# Mutating a nanobody against a Bacteroidales UPF0102 protein

The target is the UPF0102 protein EEL33_02440 from Bacteroidales.

Target sequence (possibly one domain of the protein): MIKYFAMSRDTKERDRAFGIFAEDKAVEYYISQGYAIRERNWRFHHIEIDIIAQTGNVVVFVEVKGRSGRDMAAVDAVTVSKMKNMTRGADAYLKRLNGDYEYRYDIFALTGDFDDYEVEVFEDAFVSPLLR

Starting nanobody, numbered sequentially along the chain: QVQLQESGGGLEQPGGSLRLSCATSGVTSNINRMGWYRQAPGKQRELVATFLRDGKIYYADFVEGRFTISRDNAKNTVYLQMNGLRPEDTAVYYCHAQVWDDSLQQFVDYWGQGTQVTVSS

The two are predicted to dock like this:
Amino acid sequence: MIKYFAMSRDTKERDRAFGIFAEDKAVEYYISQGYAIRERNWRFHHIEIDIIAQTGNVVVFVEVKGRSGRDMAAVDAVTVSKMKNMTRGADAYLKRLNGDYEYRYDIFALTGDFDDYEVEVFEDAFVSPLLR
Amino acid sequence: QVQLQESGGGLEQPGGSLRLSCATSGVTSNINRMGWYRQAPGKQRELVATFLRDGKIYYADFVEGRFTISRDNAKNTVYLQMNGLRPEDTAVYYCHAQVWDDSLQQFVDYWGQGTQVTVSS
């Protein structure tokens, strides 16, 4: 019990807490801009979309990326695999809605520490790779 | 039709307290968020506190732990308990709800008429 409990608890707890913090900051950003928050941590099979927001007729699928510590590079390249999964999830979500919606994908990037961080938002950050 | 009615505003001294109430009616669809905004003279309306859809609460940074949002679902009423009032809290406070509209297939913002809070200097 003790060795398994101690092996990765502090690191996992910190990383999880910072991820939650970054997601909360993303929600705060979108509500400050007037968006509705439709979903948080929406799941479809093994796909997860961090935030689904809406403004008017536009549905926004948001990937939240948080990096803690002294490394300031928060936005690594979003892999083709992650874009494909996000696009499949978004397609499933949109098919359940009545009406025609515009949609886009955003990246919300937060880097730094809990009390000293920077935010960068990449609106319309990528197009669906499933269209190729 | 969605209606929001604020009450509880008034004049208070610095460090004082007020409790704002918002009675709601006509909500027949999903509420995405519900809470309070304020607008001081010459400034833009700003979010103070809101319930989110998942039950979490957001407070603006300027609240600094002084205000508490709460709700009584049996009375269809949302409250803002305001403690440690400062002159810069002087504003019209608006109840706000963002409610799903099936015919528009969008969330729509609804506002009360506002209640004045004045904190003397």

All structures and binding changes here are computational predictions, not measurements.

## Round 1: D54S/K56W/F107L

What happens when two mutations in the nanobody's CDR2 loop join one in CDR3?

Result: The variant is predicted to bind much more weakly than the starting design.

Originally, Lys56 forms a salt bridge with target Asp24, Asp54 grazes target Arg40, and Phe107 rests against target Ala36. The mutations remove two charges and the Phe107 ring while adding a bulky tryptophan. The variant cannot be placed reliably, and no single mutation can be blamed.

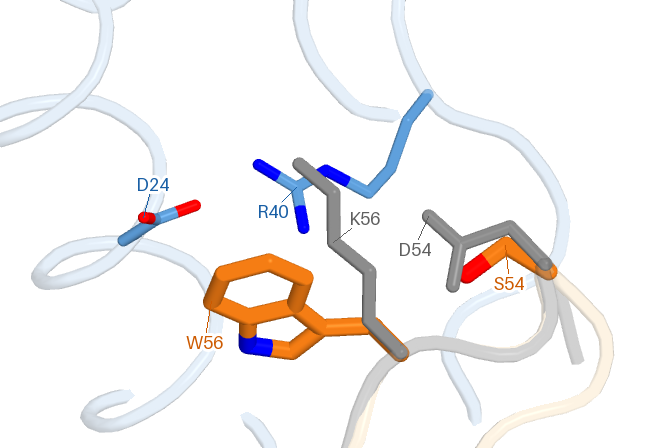
K56W and D54S overlaid on the earlier pose, with old side chains in gray, new ones in orange, and target Asp24 and Arg40 in blue. Each close-up shows one of several predicted models, with close polar atoms joined by dashes; the text follows the consensus of the predictions, so the two can differ.

## Round 2: L52S/F107G

How does the nanobody respond to smaller residues in CDR2 and CDR3?

Result: Predicted binding is far weaker than at the start.

Leu52 lies against target Ile31, and Phe107 against target Ala36. Serine is small and polar, and glycine has no side chain, so lost hydrophobic contact may explain why no dependable binding arrangement emerges.

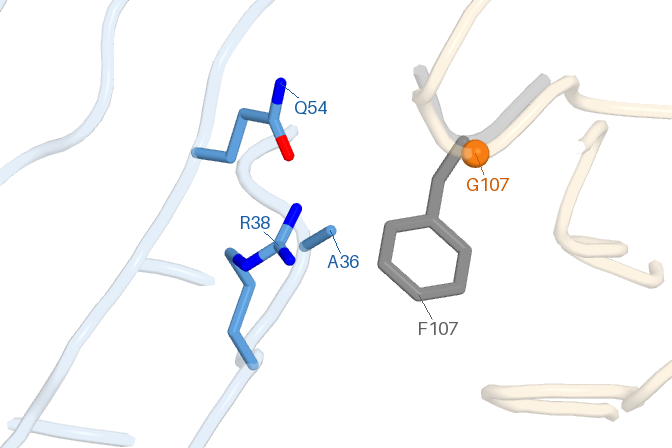
F107G superimposed on the earlier pose, beside target Ala36, Arg38 and Gln54.

## Round 3: N32D/Y58R

What do a negative charge in CDR1 and a positive one in CDR2 do?

Result: This pair is predicted to bind much more weakly.

In the starting design, Asn32 meets target Ala36, while Tyr58 covers Glu28 and Ile31 on a target helix. Charged groups are costly to bury against nonpolar residues, so either mutation could hurt, although the new contacts are too uncertain to read.

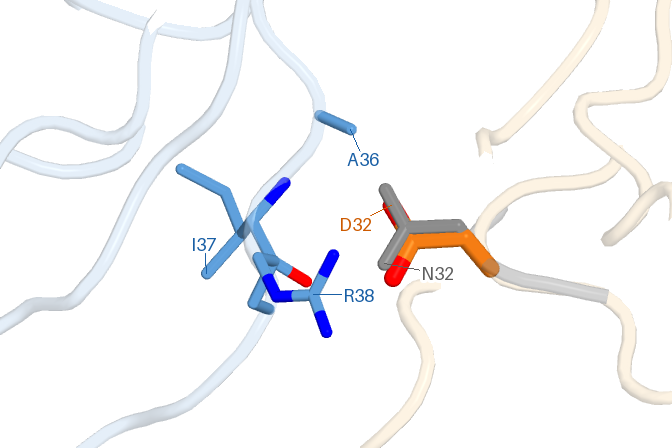
N32D on the earlier pose, with target Ala36, Ile37 and Arg38.

## Round 4: F107Y

Does one added hydroxyl in CDR3 matter?

Result: Yes, the nanobody is predicted to bind far more weakly.

Tyrosine retains the ring that Phe107 sets against target Ala36, yet the model no longer settles on a trustworthy complex. The site may lack room for the hydroxyl, or a partner to hydrogen-bond with it.

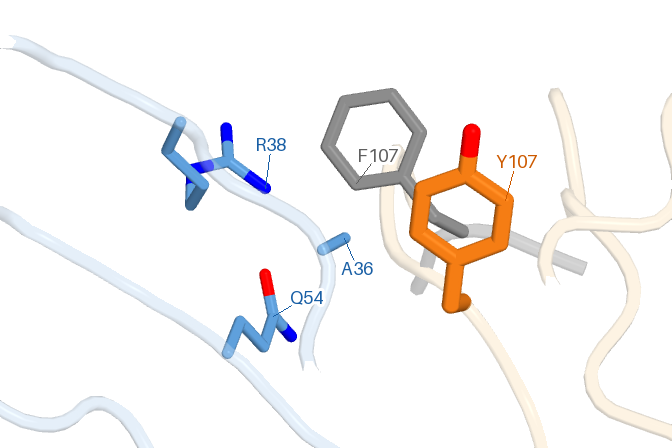
F107Y beside target Ala36, Arg38 and Gln54.

## Round 5: T50I

What follows when a CDR2 threonine becomes isoleucine?

Result: Modelled binding weakens sharply.

Thr50 only brushes target Ile31. A larger hydrophobic residue could in principle extend that contact, but the variant has no convincing placement. Perhaps the extra bulk crowds its neighbours, or the threonine hydroxyl helps support the loop.

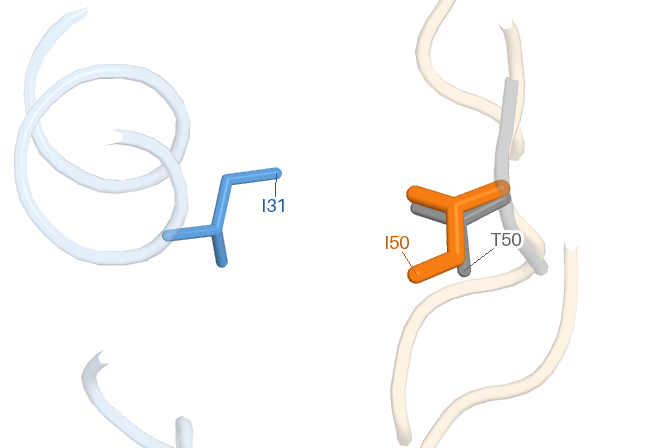
T50I overlaid on the earlier pose near target Ile31.

## Round 6: W100E/Q105D

How do two acidic residues in CDR3 fare?

Result: The mutant is predicted to bind much more weakly.

Beforehand, Trp100 leans on target Arg38, while Gln105 contacts target Asn98 and makes a backbone hydrogen bond to target Tyr101. Glutamate could conceivably pair with the arginine, but no reliable complex supports this. Adding acids near the nanobody's own Asp101 and Asp102 might also distort the loop through repulsion.

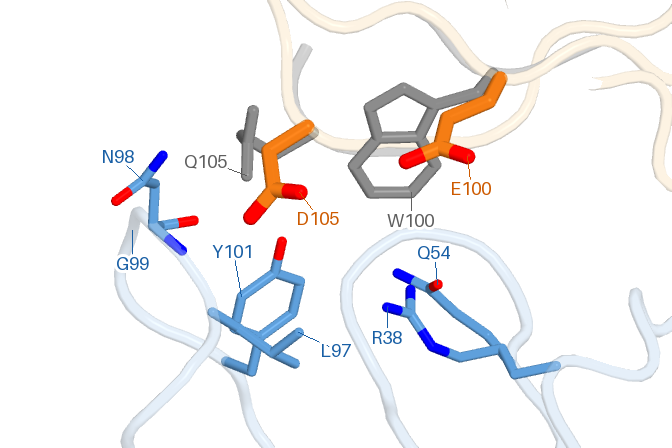
W100E and Q105D on the earlier pose, with target Arg38, Gln54, Leu97, Asn98, Gly99 and Tyr101.

## Round 7: Y58R

What does the CDR2 mutation from round 3 do alone?

Result: It is enough to make predicted binding far weaker.

The Tyr58 ring offers a broad surface to target Glu28 and Ile31. With arginine there, the nanobody's position becomes uncertain despite the opposite charge on the target's glutamate. This suggests that aromatic packing matters more here than a possible salt bridge.

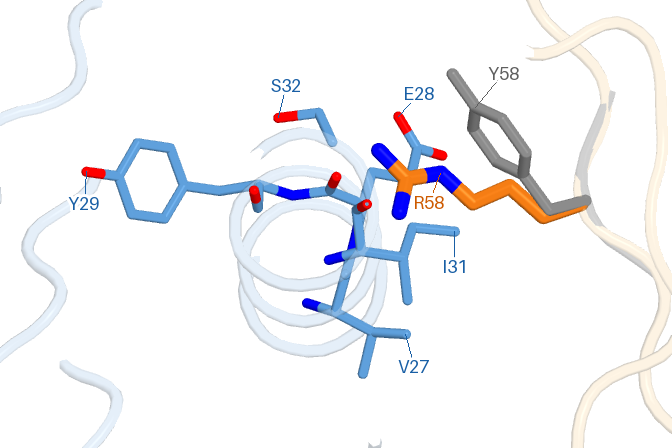
Y58R superimposed on the earlier pose, with target Val27, Glu28, Tyr29, Ile31 and Ser32.

## Round 8: N32D

And what of round 3's CDR1 mutation by itself?

Result: This variant, too, is predicted to bind much more weakly.

Aspartate is nearly the same shape as Asn32, which sits against Ala36 on a target strand, but it is charged and lacks the amide's hydrogen-bond donor. Either difference could explain the loss of a well-defined complex. Each half of round 3 is thus damaging alone.

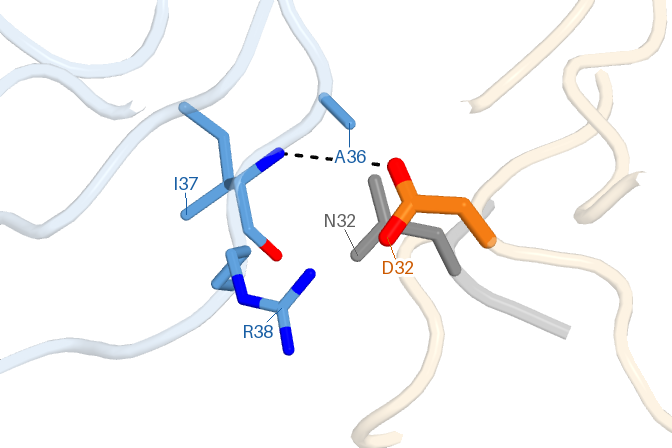
N32D next to target Ala36, Ile37 and Arg38.

## Round 9: T50K

How does lysine compare with threonine at CDR2 position 50?

Result: Expected binding drops steeply.

A long, charged side chain replaces one that just reaches the target's nonpolar Ile31, and no credible fit is found. Since isoleucine also fares badly, limited space is a more economical explanation than charge alone.

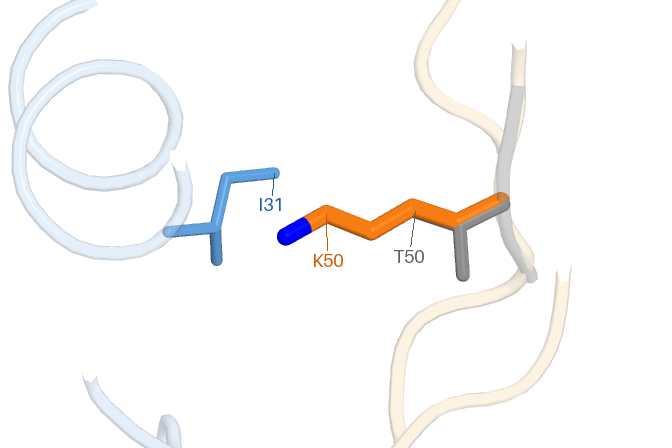
T50K on the earlier pose beside target Ile31.

## Round 10: N32D/R33S/T50Q

What comes of changing two CDR1 neighbours along with position 50?

Result: The triple mutant is predicted to bind far more weakly, leaving the starting design as the running best.

Asn32 originally contacts target Ala36, while Arg33 and, more lightly, Thr50 meet target Ile31. Their replacements cannot be located with confidence. N32D is already harmful alone, so this round says little about the other two mutations.

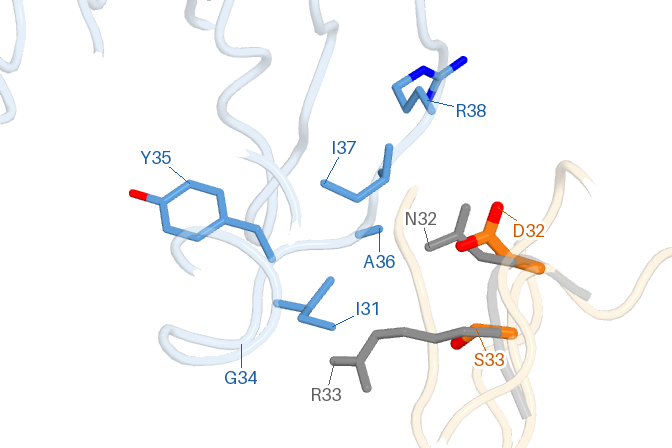
N32D and R33S overlaid on the earlier pose, with target Ile31, Gly34, Tyr35, Ala36, Ile37 and Arg38.

## Round 11: D102E/Q105G

What do a longer acid and a glycine do in CDR3?

Result: The variant is predicted to bind much more tightly and becomes the running best.

Position 102 has no lasting target contact before or after. Gly105 gives up glutamine's contact with target Asn98, keeps the backbone hydrogen bond to target Tyr101, and adds one to target Gln54. Glycine's flexibility may let the backbone fit more closely, though neither mutation is tested alone. The gain comes despite nanobody Asp61 now approaching the similarly charged target Glu28.

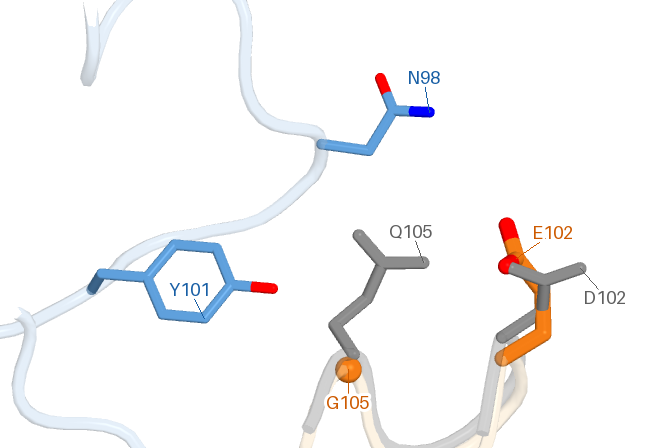
D102E and Q105G with target Asn98 and Tyr101.

## Round 12: G105A/Q106F/F107Y

What if three consecutive CDR3 residues grow larger?

Result: Predicted binding falls far below that of the new running best.

This stretch supplies Gly105's backbone bonds to target Gln54 and Tyr101, Gln106's contact with target Gly56, and Phe107's with target Ala36. The variant yields no clear binding mode. F107Y could suffice to explain this, given round 4, so the effects of the other two remain open.

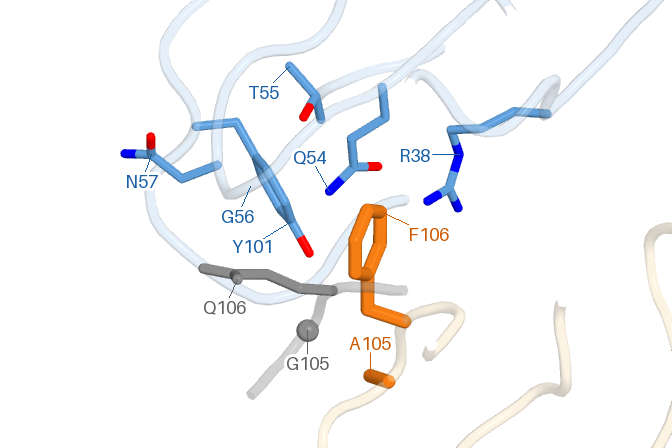
G105A and Q106F among target Arg38, Gln54, Thr55, Gly56, Asn57 and Tyr101.

## Round 13: Q106N

Does shortening a CDR3 amide by one carbon make a difference?

Result: The shorter version is predicted to bind much more weakly.

Gln106 nestles against Gly56 in a target loop. Asparagine has the same functional group, yet leaves the complex poorly defined. It may fall short of the target, or favor a different backbone shape beside the nanobody's Gly105.

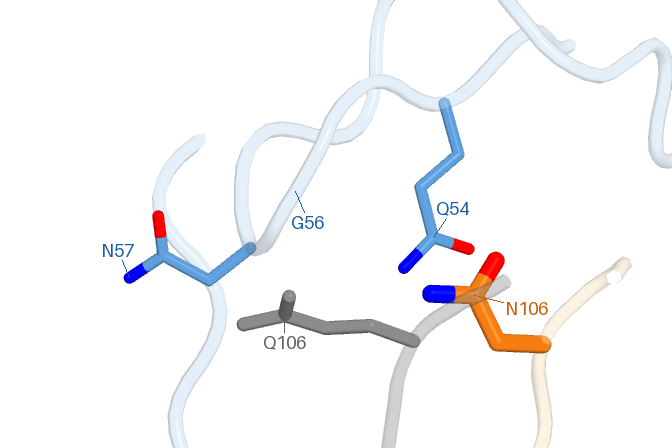
Q106N near target Gln54, Gly56 and Asn57.

## Round 14: R33S

What happens when serine replaces the CDR1 arginine as a single mutation?

Result: The nanobody is predicted to bind more tightly, and R33S joins D102E/Q105G in the running best.

Arg33 contacts target Ile31 and hydrogen-bonds to the backbone of target Tyr35, whereas Ser33 makes no persistent contact. Elsewhere, Thr50 now settles against target Ile31, Leu52 meets target Ile37, and Asp54 forms a salt bridge with target Arg40. Lys56 also loses its close like-charge approach to that arginine.

In exchange, Asn32 loses its contact with target Ala36, and Gln98 its hydrogen bond to the backbone of target Gly34. Removing the long arginine plausibly lets CDR2 seat better. Round 10 showed no such benefit, but there R33S came with N32D and T50Q.

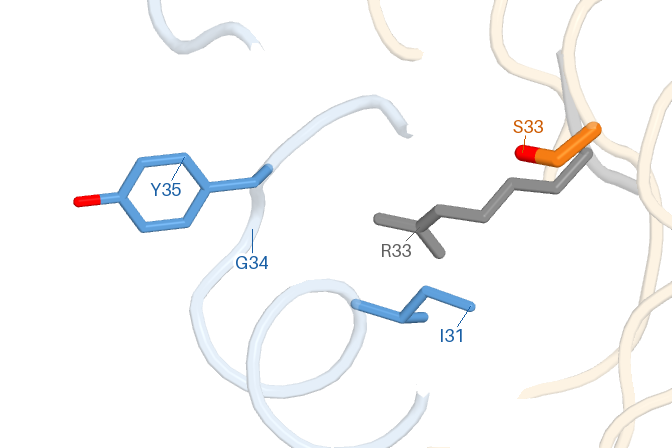
R33S beside target Ile31, Gly34 and Tyr35.

## Round 15: S103V/F107Y

How does Tyr107 fare in this background, with a valine nearby in CDR3?

Result: The combination is predicted to bind far more weakly.

Position 103 stays clear of the target either way. Phe107 by now touches target Ala36, Arg38 and Gln54, but tyrosine retains only the alanine contact, suggesting a poorer fit, in line with round 4. Nanobody Arg53 gains a salt bridge with target Glu39, while Lys56 again brings its charge close to target Arg40.

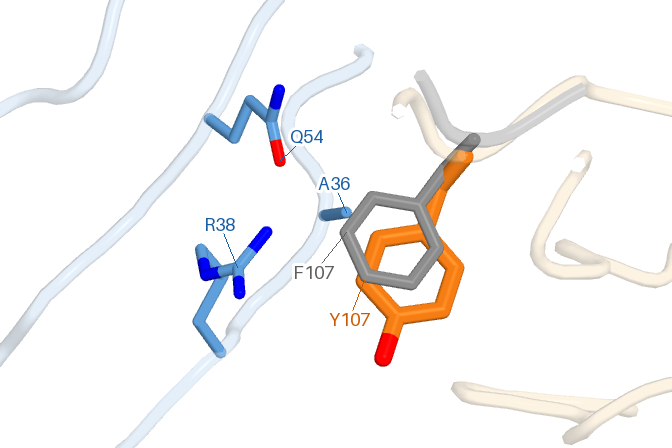
F107Y with target Ala36, Arg38 and Gln54.

## Round 16: I57T/Y59W/W100F

What is the effect of two CDR2 mutations plus a smaller aromatic in CDR3?

Result: This design is predicted to bind more tightly, so all three mutations enter the running best.

Position 57 has no consistent target contact as either residue, and both Tyr59 and Trp59 merely skim target Glu28. Trp100 lightly touches target Arg38, Gln54 and Tyr101, while Phe100 grazes only the arginine. These contacts do not explain the gain, and no one mutation can be credited.

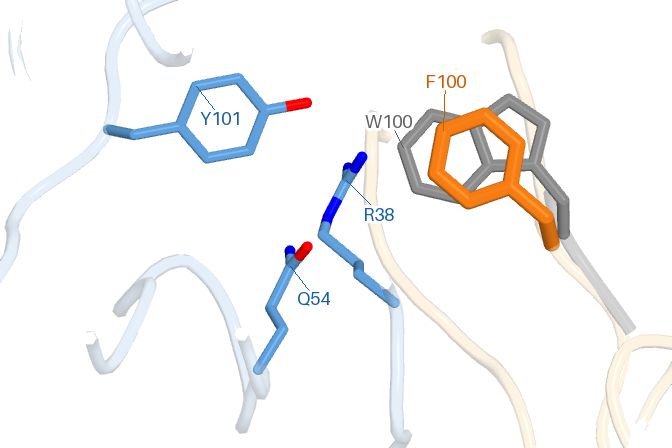
W100F near target Arg38, Gln54 and Tyr101.

## Round 17: D54Q/F107L

What about a neutral amide in CDR2 together with leucine in CDR3?

Result: Computed binding is much weaker than for the running best.

Glutamine cannot reproduce Asp54's salt bridge with target Arg40, and leucine lacks the flat face that Phe107 presents to target Ala36, Arg38 and Gln54. Both losses may contribute. As in round 1, which also changed both positions, the variant has no reliable placement.

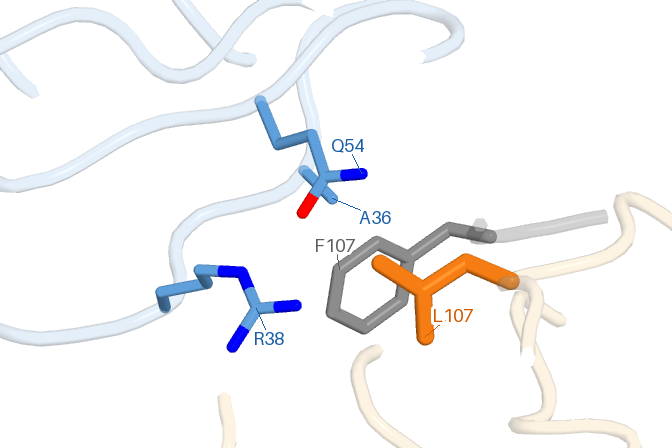
F107L superimposed on the earlier pose, with target Ala36, Arg38 and Gln54.

## Round 18: D54G

What does glycine alone do at CDR2 position 54?

Result: The mutant is predicted to bind more weakly, and the running best stands.

The salt bridge from Asp54 to target Arg40 disappears, and Gly54 makes no stable contact. Nanobody Arg53 gains a hydrogen bond to the backbone of target Arg38, apparently too little to compensate. Extra loop flexibility may add to the cost.

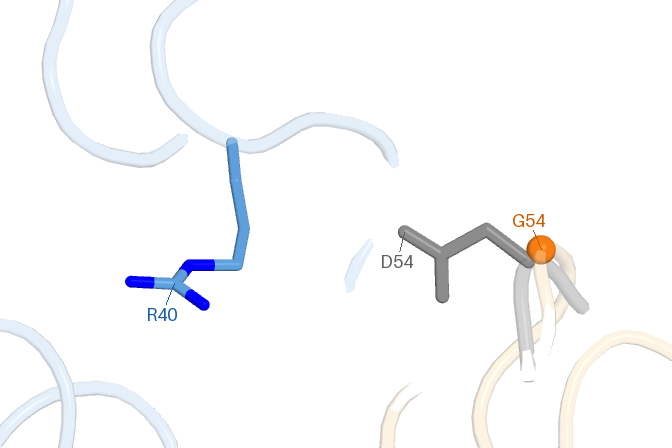
D54G beside target Arg40.

## What this target wants from a binder

The best design overall comes from round 16 and carries R33S/I57T/Y59W/W100F/D102E/Q105G. It is predicted to bind much more tightly than the start, with a confidently modelled interface.

Final sequence: QVQLQESGGGLEQPGGSLRLSCATSGVTSNINSMGWYRQAPGKQRELVATFLRDGKTYWADFVEGRFTISRDNAKNTVYLQMNGLRPEDTAVYYCHAQVFDESLGQFVDYWGQGTQVTVSS

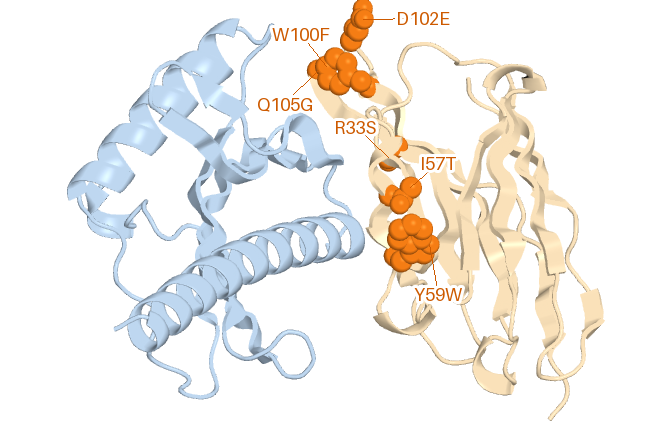
The final complex, with the target in pale blue, the nanobody in pale orange, and side chains that differ from the start as orange spheres.

The predictions favor uncharged, closely fitting side chains over the target's helix and adjacent strand. Leu47, Thr50 and aromatic Tyr58 gather around target Ile31. Leu52 meets target Ile37, whose backbone hydrogen-bonds with Asn32. Gln98 and Phe107 cover target Ala36, and every variant that replaces this phenylalanine fares far worse.

Around that patch, they favor complementary charges: Asp54 with target Arg40, Lys56 with target Asp24, and framework Asp61 with target Lys25. Of these, only Asp54 is probed by a single mutation. In CDR3, the favored design has glycine at 105, its backbone bonded to target Gln54 and Tyr101, and glutamine at 106, reaching target Gly56 and Asn57.

On the nanobody, the predictions argue against aspartate at 32, larger residues at 50, glycine at 54, arginine at 58, a shorter amide at 106 and a hydroxyl on the ring at 107. At 33 they prefer small serine to arginine, suggesting that a side chain can make contacts of its own and still keep its neighbours from making better ones.